Minibinder substitutions against 5-formyltetrahydrofolate cyclo-ligase

The target is 5-formyltetrahydrofolate cyclo-ligase from Bacillota.

Target sequence: MELDKKQLRKQLIQMRLAFDDYQKQSHFIIEKLKKDPRFIKSKKIGIYLSYKHEVDTWKLIEEFKTQKEFYVPIVRGKEMYFTLYQDKMIKNKYGIDEPIDKQEINKEFLDLMIVPLVGYDANCYRLGYGGGYYDRYLKDFNAPTIGLAYSFQYIEHYQSEDFDIPLDDIITDKKYEKNVKNC

Starting binder: HMNDYTFWRRAIVLLYEGEMIADEFEDLLEDEEPDPDVVNALLKQGEDIVKALKKMAKKMKEHFDDGEDLLEELEEVAKKIEKLMKKVKKN

Predicted starting complex, target first:
């Protein structure tokens, strides 16, 4: 039996919004990422700016911004690309903070991509927000890709599409296991 | 596609947050003796989410291509919450 992706997004986003332990569990997930060799070795990292109970990336960025360069997504025309995160921000036409001095990076120079998600499965396929932006961006991306997720975001019987790009790993708040078995 | 990814992502999150708050209002209206502190907290949440939903709908109307379905959903949820808040305030 297969749930509609729209209904899955609603259910999982609402579960995440209602998740009271998100700060504690974000901390556990981020501490695992900090110890991951792929993160330790990386210098130029694509990452998202967390919003409303997403696994919290803000403290990670602030902690490591003097040692690593973090690049955050922006849109120019019809395509997503990444620009250097900087403390100086300006609101764009949508009212969203973005760097004032946009320094776009070619994807070939990113060492790691930290990918946002709504849900994930055992094969590291993700349910995103419905625009296909990361699947298009990652199609020719050659560095490691890692999703950050709470364990409740797991989808047991997820039907991925042929054009979907699986991530290399999903790091979760499970305390005693590898993050995902079949990645 | 001239759509900002971060804006789209946030609009989807706010839409489903709004639907969750609407469900909470519906549950509250079924409670014969609701806790006044719970009522006041939910009314505040409703006020805040309606403002946020309307702001996103305005920005979407002004700047987005091909966002008509999501725009309608944002507006419908905001109106639903406003109606539910009026019912709660009559108690």
């Amino acid at each position: 039996m297969e749930l509609d992706k729209k209904q899955l997004r609603k259910q999982l986003i609402q579960m995440r919004l209602a998740f009271d332990d998100y700060q504690k569990q974000s901390h556990f997930i981020i501490e695992k990422l900090k110890k991951d060799p792929r993160f330790i070795k990386s210098k130029k990292i694509g990452i998202y700016l967390s919003y409303k109970h997403e696994v919290d990336t803000w403290k990670l960025i602030e902690e490591f911004k003097t040692q690593k360069e973090f690049y955050v997504p922006i849109v120019r025309g019809k395509e997503m690309y990444f620009t250097l995160y900087q403390d100086k921000m300006i609101k764009n036409k949508y009212g969203i903070d973005e760097p004032i001095d946009k320094q776009e990076i070619n994807k070939e120079f990113l060492d790691l991509m930290i990918v946002p998600l709504v849900g994930y499965d055992a094969n590291c396929y993700r349910l995103g927000y419905g625009g296909g932006y990361y699947d298009r961006y990652l199609k020719d991306f050659n560095a490691p890709t890692i999703g950050l997720a709470y364990s409740f975001q797991y989808i047991e019987h997820y039907q991925s599409e042929d054009f979907d790009i699986p991530l290399d790993d999903i790091i979760t708040d499970k305390k005693y296991e590898k993050n995902v078995k079949n990645c | 596609h001239m759509n900002d990814y971060t804006f789209w992502r946030r609009a989807i999150v706010l839409l489903y947050e709004g639907e969750m708050i609407a469900d909470e209002f519906e549950d509250l209206l079924e409670d014969e003796e609701p806790d006044p502190d719970v009522v006041n907290a939910l009314l505040k949440q409703g006020e805040d989410i309606v403002k946020a939903l309307k702001k996103m709908a305005k920005k979407m109307k002004e700047h987005f291509d091909d966002g008509e379905d999501l725009l309608e959903e944002l507006e419908e949820v905001a109106k639903k919450i406003e109606k539910l808040m009026k019912k709660v305030k009559k108690n």

All structures are modelled and all effects on binding are predicted from them, not measured.

Step 1. With V13I, the binder may well bind more avidly, the prediction suggests. Valine in helix 1 rests against target Y51, K52 and Y129. Isoleucine keeps these neighbours and also reaches target E54, so its extra carbon probably fills spare room. This variant becomes the current lead.

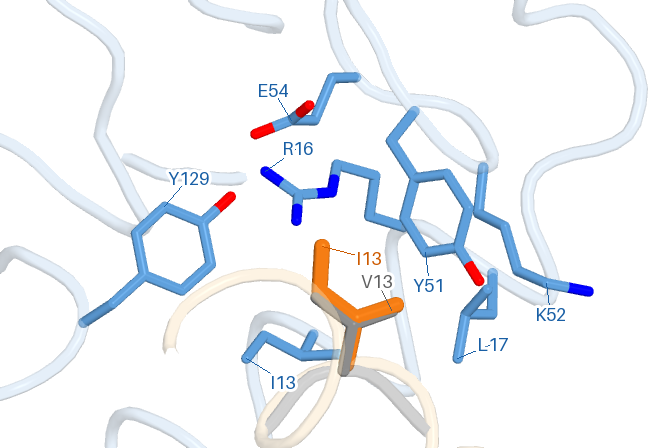
V13I near target Y51, K52, E54 and Y129, with the old side chain gray, the new one orange and target residues blue. Only one of the repeated predictions is pictured each time, with dashes for its possible hydrogen bonds; the text counts only contacts that most of the models share.

Step 2. Substitution I12Q, predicted affinity: down. This helix 1 residue trades packing against target Y129 for a hydrogen bond to its backbone, and binder M2 and R10 lose target K78 and I96, respectively. The polar bond apparently fails to repay the lost packing. The current lead stands.

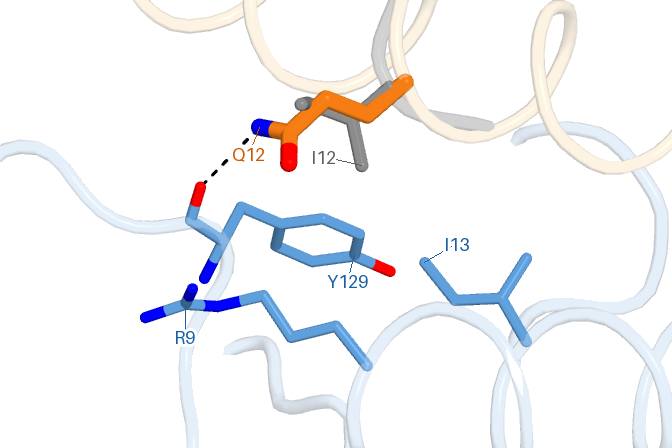
I12Q beside target R9, I13 and Y129.

Step 3. Under K55I, interaction with the target is expected to be essentially unaffected. Neither side chain at this helix 2 position makes lasting contact with the target. The substitution is not kept.

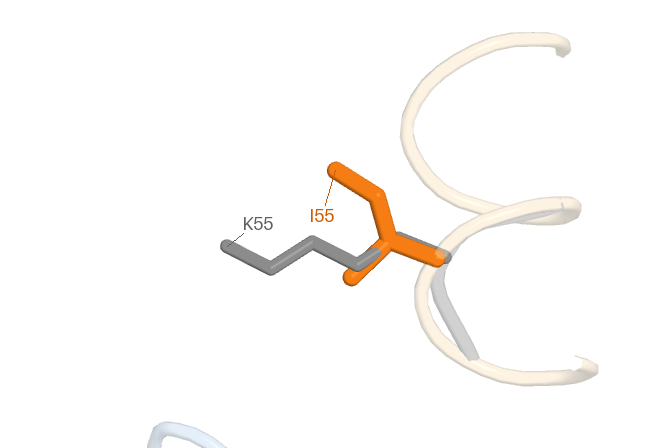
K55I, with no target residue near enough to draw.

Step 4. I13Q in the binder: predicted to bind more poorly than the current lead. Glutamine hydrogen-bonds to target R16 and E54, but both it and binder E17 stop packing against target K52. Taking an amide out of water may cost more here than the new bonds return. Isoleucine stays.

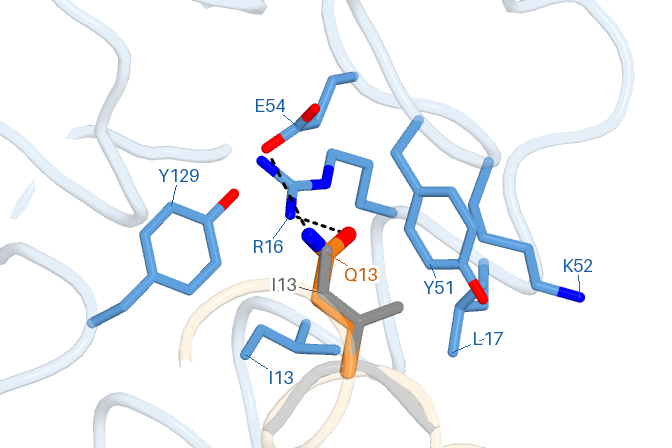
I13Q among target R16, Y51, K52, E54 and Y129.

Step 5. With Y16F, the binder is expected to bind much as before. The helix 1 ring still lies against target K10 and I13, now also meeting target R9, and the backbone hydrogen bond to target Q14 persists. The hydroxyl seems dispensable. The current lead is unchanged.

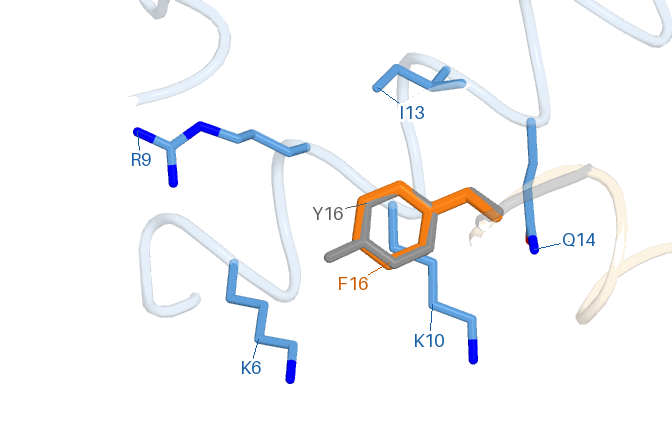
Y16F beside target R9, K10, I13 and Q14.

Step 6. Substitution R9K, predicted affinity: flat. Lysine in helix 1 reproduces arginine's salt bridge to target E54, hydrogen bond to the target L49 backbone and contact with target Y129. Either positive side chain appears to serve, and arginine stays.

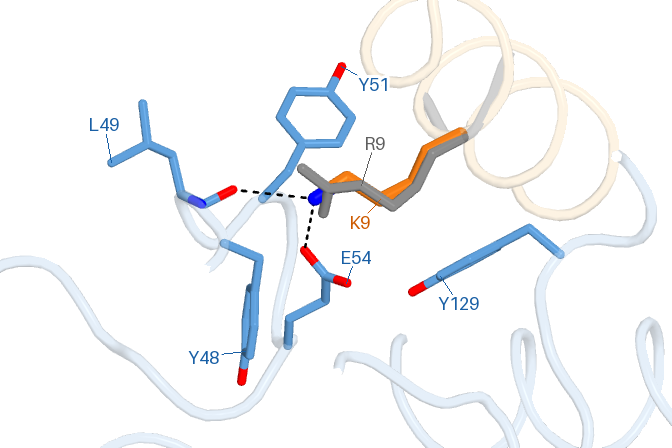
R9K beside target L49, E54 and Y129.

Step 7. Under F64Q, modelled binding is about the same. This loop residue lets go of target Y94, and binder K59 loses its hydrogen bond to the target K93 backbone. New contacts, including a hydrogen bond from binder D65 to target Y94, may compensate. The substitution is not carried forward.

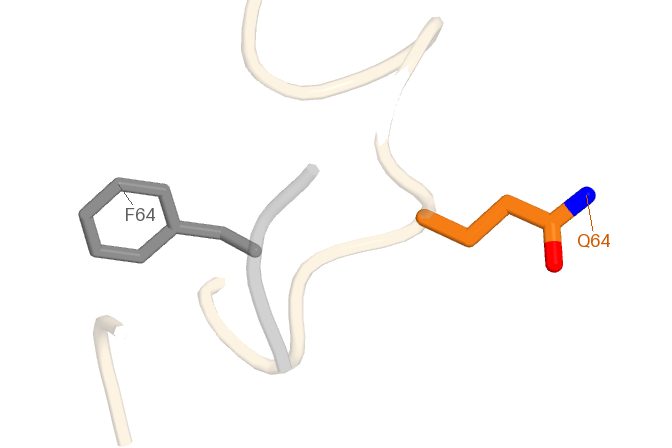
F64Q, with the old binder laid onto the new pose and no target residue near enough to draw.

Step 8. F64W in the binder: predicted to be on par with the current lead. Tryptophan leans on target Y94 as phenylalanine does. Binder W8 gains contact with target G130 and binder H63 a backbone hydrogen bond to target Y94, without evident benefit. Phenylalanine stays.

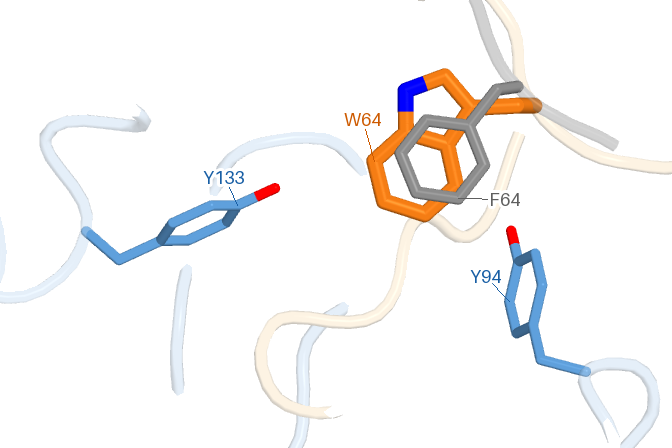
F64W near target Y94 and Y133.

Step 9. With I13K, the binder is predicted to bind far less avidly. The variant cannot be placed reliably on the target, so its contacts are unknown. A charge is plausibly unwelcome in the snug space isoleucine fills beside target Y51, K52 and Y129, even with target E54 nearby. Lysine is dropped.

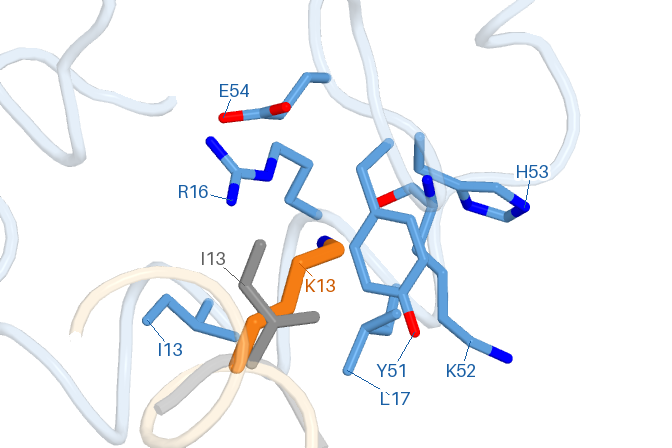
I13K laid onto the earlier design's pose, near target R16, Y51, K52 and E54.

Step 10. Substitution H63F, predicted affinity: flat. Either ring at this helix 2 position sits against target K93 and Y94, suggesting that histidine's polarity matters little. Binder W8 picks up target G131, but the current lead stands.

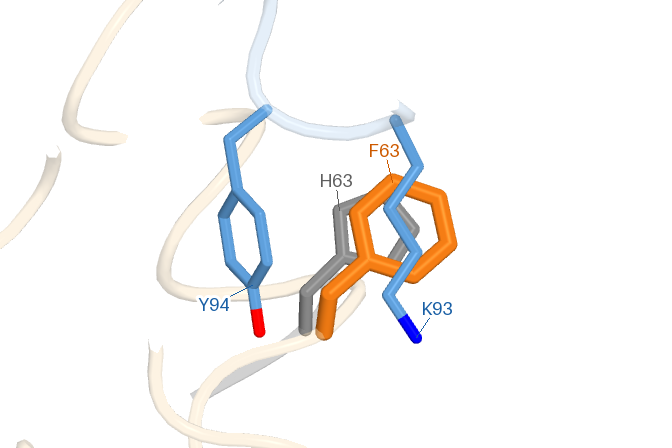
H63F beside target K93 and Y94.

Step 11. Under D4N, R9G and F64I together, the interaction is expected to be about the same. In the loop before helix 1, asparagine replaces a like-charge approach to target E98 with a hydrogen bond, while giving up target N92 and Y94. Glycine forfeits the bonds to target E54 and L49, and binder I64 leaves target Y94. The pose shifts, so gains and losses may cancel. None of the three is kept.

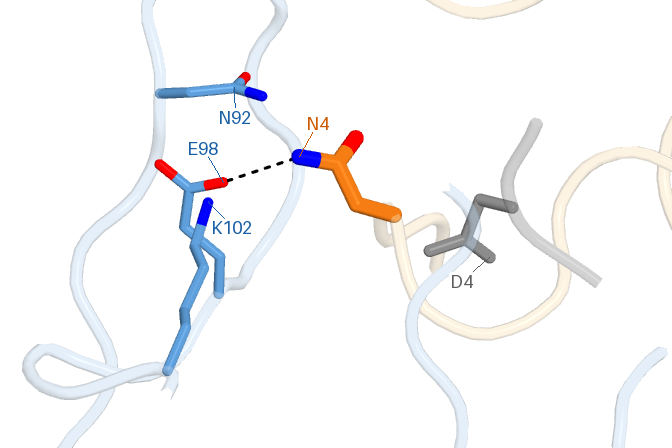
D4N near target N92, E98 and K102, with the old binder laid onto the new pose.

Step 12. R10W, I12N and E73R in the binder: predicted to bind far more poorly than the current lead. In helix 1, tryptophan leaves target I96 and meets target L49 and W58, while asparagine loses target Y129. In helix 3, arginine turns a salt bridge with target K6 into a pairing of positive charges. The lost packing and the repulsion are both plausible causes, but cannot be separated. The set is dropped.

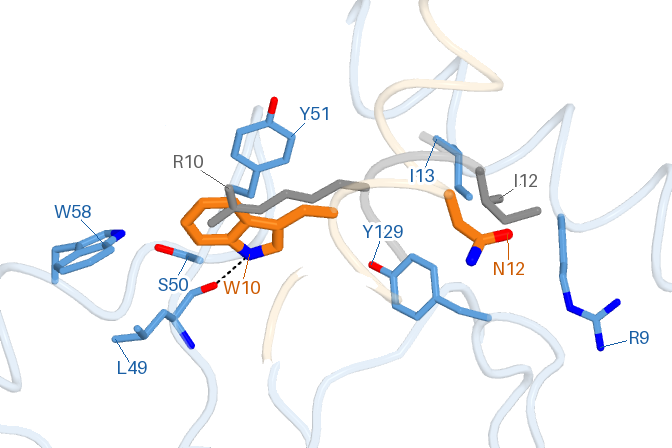
R10W and I12N among target L49, Y51, W58 and Y129.

Step 13. With Y16F, K55I and M56F, the binder is predicted to bind more avidly. Binder F16 adds contact with target R9, binder I55 stays off the interface, and binder F56 in helix 2 only grazes target I96. Binder M2 gains packing with target V75 and a backbone-to-backbone hydrogen bond with target G77. Y16F and K55I are each neutral alone, but M56F is not tested alone, so the gain belongs to the combination. All three enter the current lead.

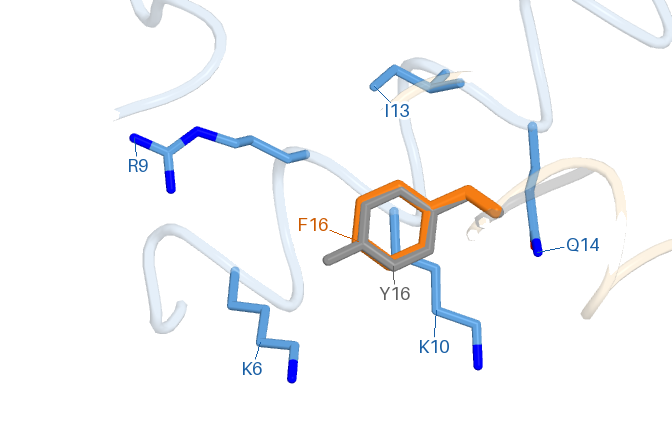
Y16F among target K6, R9, K10, I13 and Q14.

Step 14. Substitutions H1S, R9K and E33N, predicted affinity: down. Serine at the binder's N-terminus loses a faint contact with target G77 and K78, lysine preserves arginine's partners, and loop position 33 makes no lasting contact either way. Binder M2 and N3 lose backbone hydrogen bonds to target G77 and Y133, respectively. A loosened N-terminus may explain the result, though no single substitution can be blamed. The current lead stands.

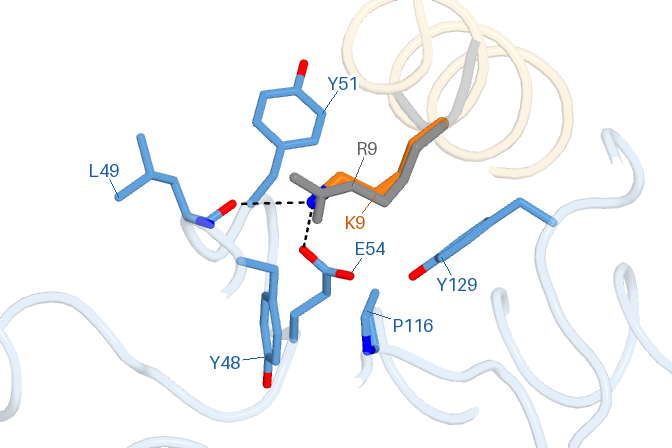
R9K among target L49, E54, P116 and Y129.

Step 15. Under R9K, L14V and Q45R, the interaction is predicted to be disfavoured. Lysine again keeps the salt bridge to target E54, position 14 in helix 1 switches from target K52 to Y51, and position 45 in helix 2 remains off the interface. Binder M2 finds other contacts but loses target V75, E79 and the hydrogen bond to G77, which may again matter. The set is discarded.

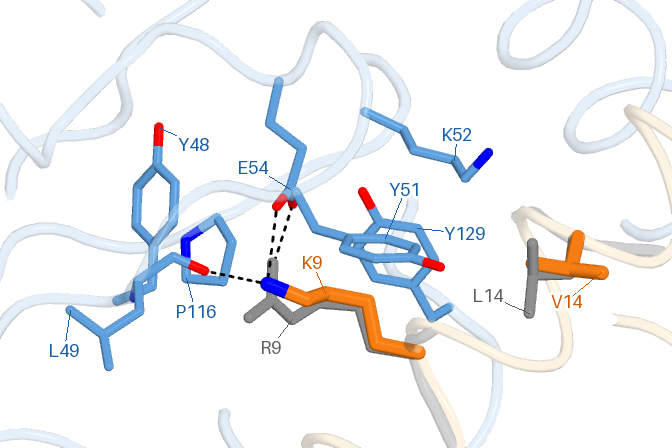
R9K and L14V near target L49, Y51, K52 and E54.

Step 16. E17R, E19K and F56Y in the binder: expected to bind far more poorly than the current lead. The two charge reversals in helix 1 remove salt bridges to target K52 and K10. The binder adopts a different pose, with its R17 paired to target E62 and its Y56 hydrogen-bonded to target E98. Lost charge complementarity is a likely cause, although the tyrosine may contribute. None is kept.

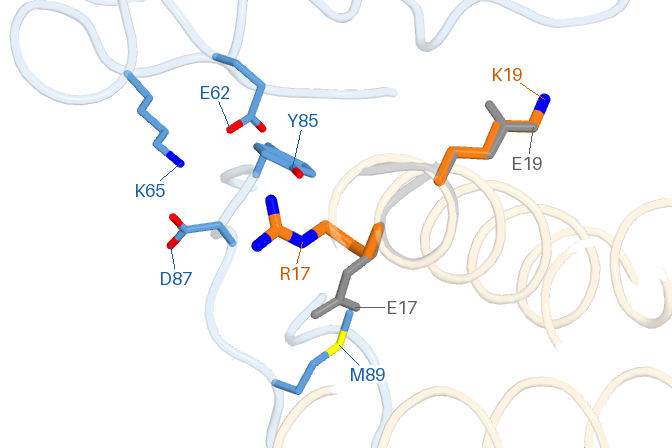
E17R and E19K with target E62, K65, D87 and M89, the old binder laid onto the new pose.

Step 17. With I13R, E19Y and K59Y, the binder is predicted to bind far less avidly. No dependable pose emerges. In the current lead, binder I13 nestles by target Y51 and Y129, binder E19 pairs with target K10, and binder K59 in helix 2 engages target K93 and Y94. The result echoes I13K, but any of the three could contribute. The current lead stands.

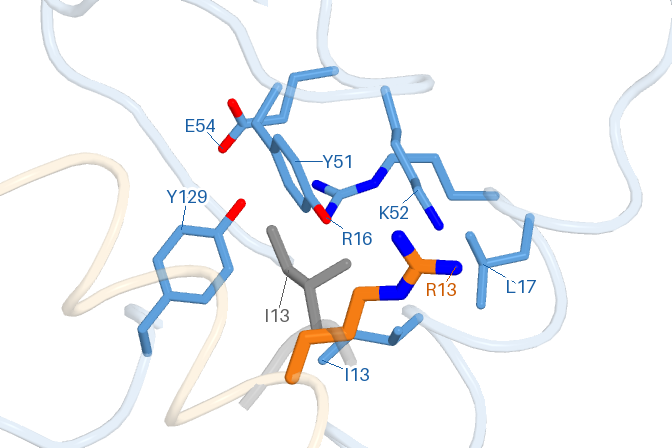
I13R among target R16, Y51, K52, E54 and Y129.

Step 18. Substitutions F7V, I12L and E19D, predicted affinity: sharply down. All lie in helix 1. Valine keeps target Y94 but no longer reaches target I96, leucine keeps target Y129 and adds target I13, and aspartate retains the salt bridge to target K10. Binder M2 loses its hold on target V75, G77 and E79. These losses may contribute, but do not fully explain so large a fall. The set is dropped.

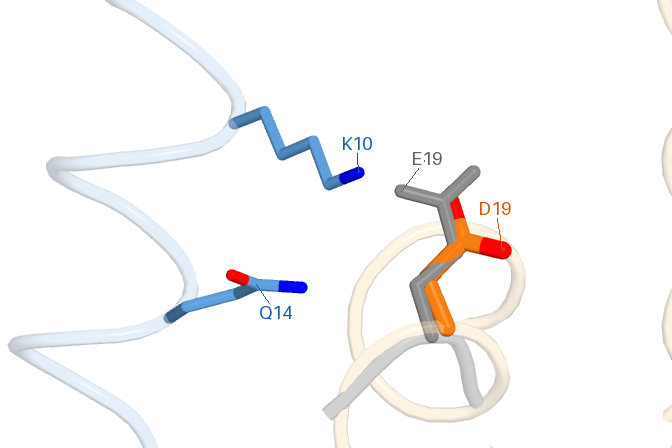
E19D beside target K10 and Q14.

The best design overall comes from step 13 and carries V13I, Y16F, K55I and M56F. It is predicted to bind better than the start, with a confidently modelled interface.

Final binder: HMNDYTFWRRAIILLFEGEMIADEFEDLLEDEEPDPDVVNALLKQGEDIVKALKIFAKKMKEHFDDGEDLLEELEEVAKKIEKLMKKVKKN

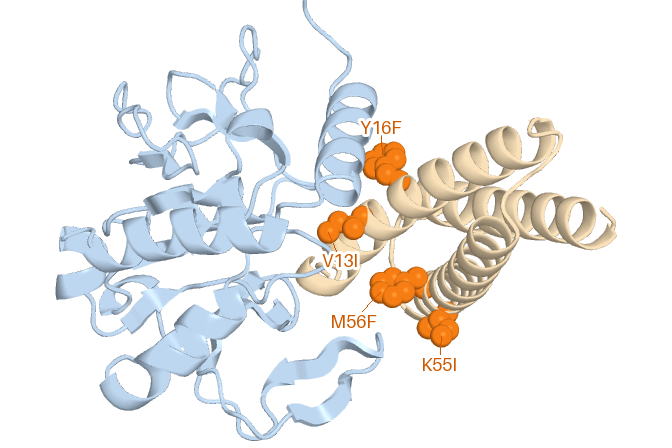
The whole final complex, with the target pale blue, the binder pale orange and side chains that differ from the start as orange spheres.

The predictions favour an interface carried by binder helix 1, with nonpolar side chains at its centre. Isoleucine is the best residue tried at position 13, against target Y51, K52, E54 and Y129, and it beats glutamine at position 12. Aromatic binder residues Y5, F7 and W8 meet target tyrosines, though none is varied alone, and position 16 accepts tyrosine or phenylalanine.

Around this centre, the favoured designs keep binder E17, E19 and E73 opposite target K52, K10 and K6. The best also holds binder M2 against target V75, G77 and E79, an arrangement disturbed in several poorer variants. Binder positions 9, 63 and 64 appear more tolerant, and I55 and F56 are supported as gains only together with F16. The predictions argue against glutamine at positions 12 or 13 even when it adds hydrogen bonds, against positive charge at 13 and, on the evidence of combined substitutions only, against reversing those acidic residues or shrinking binder F7.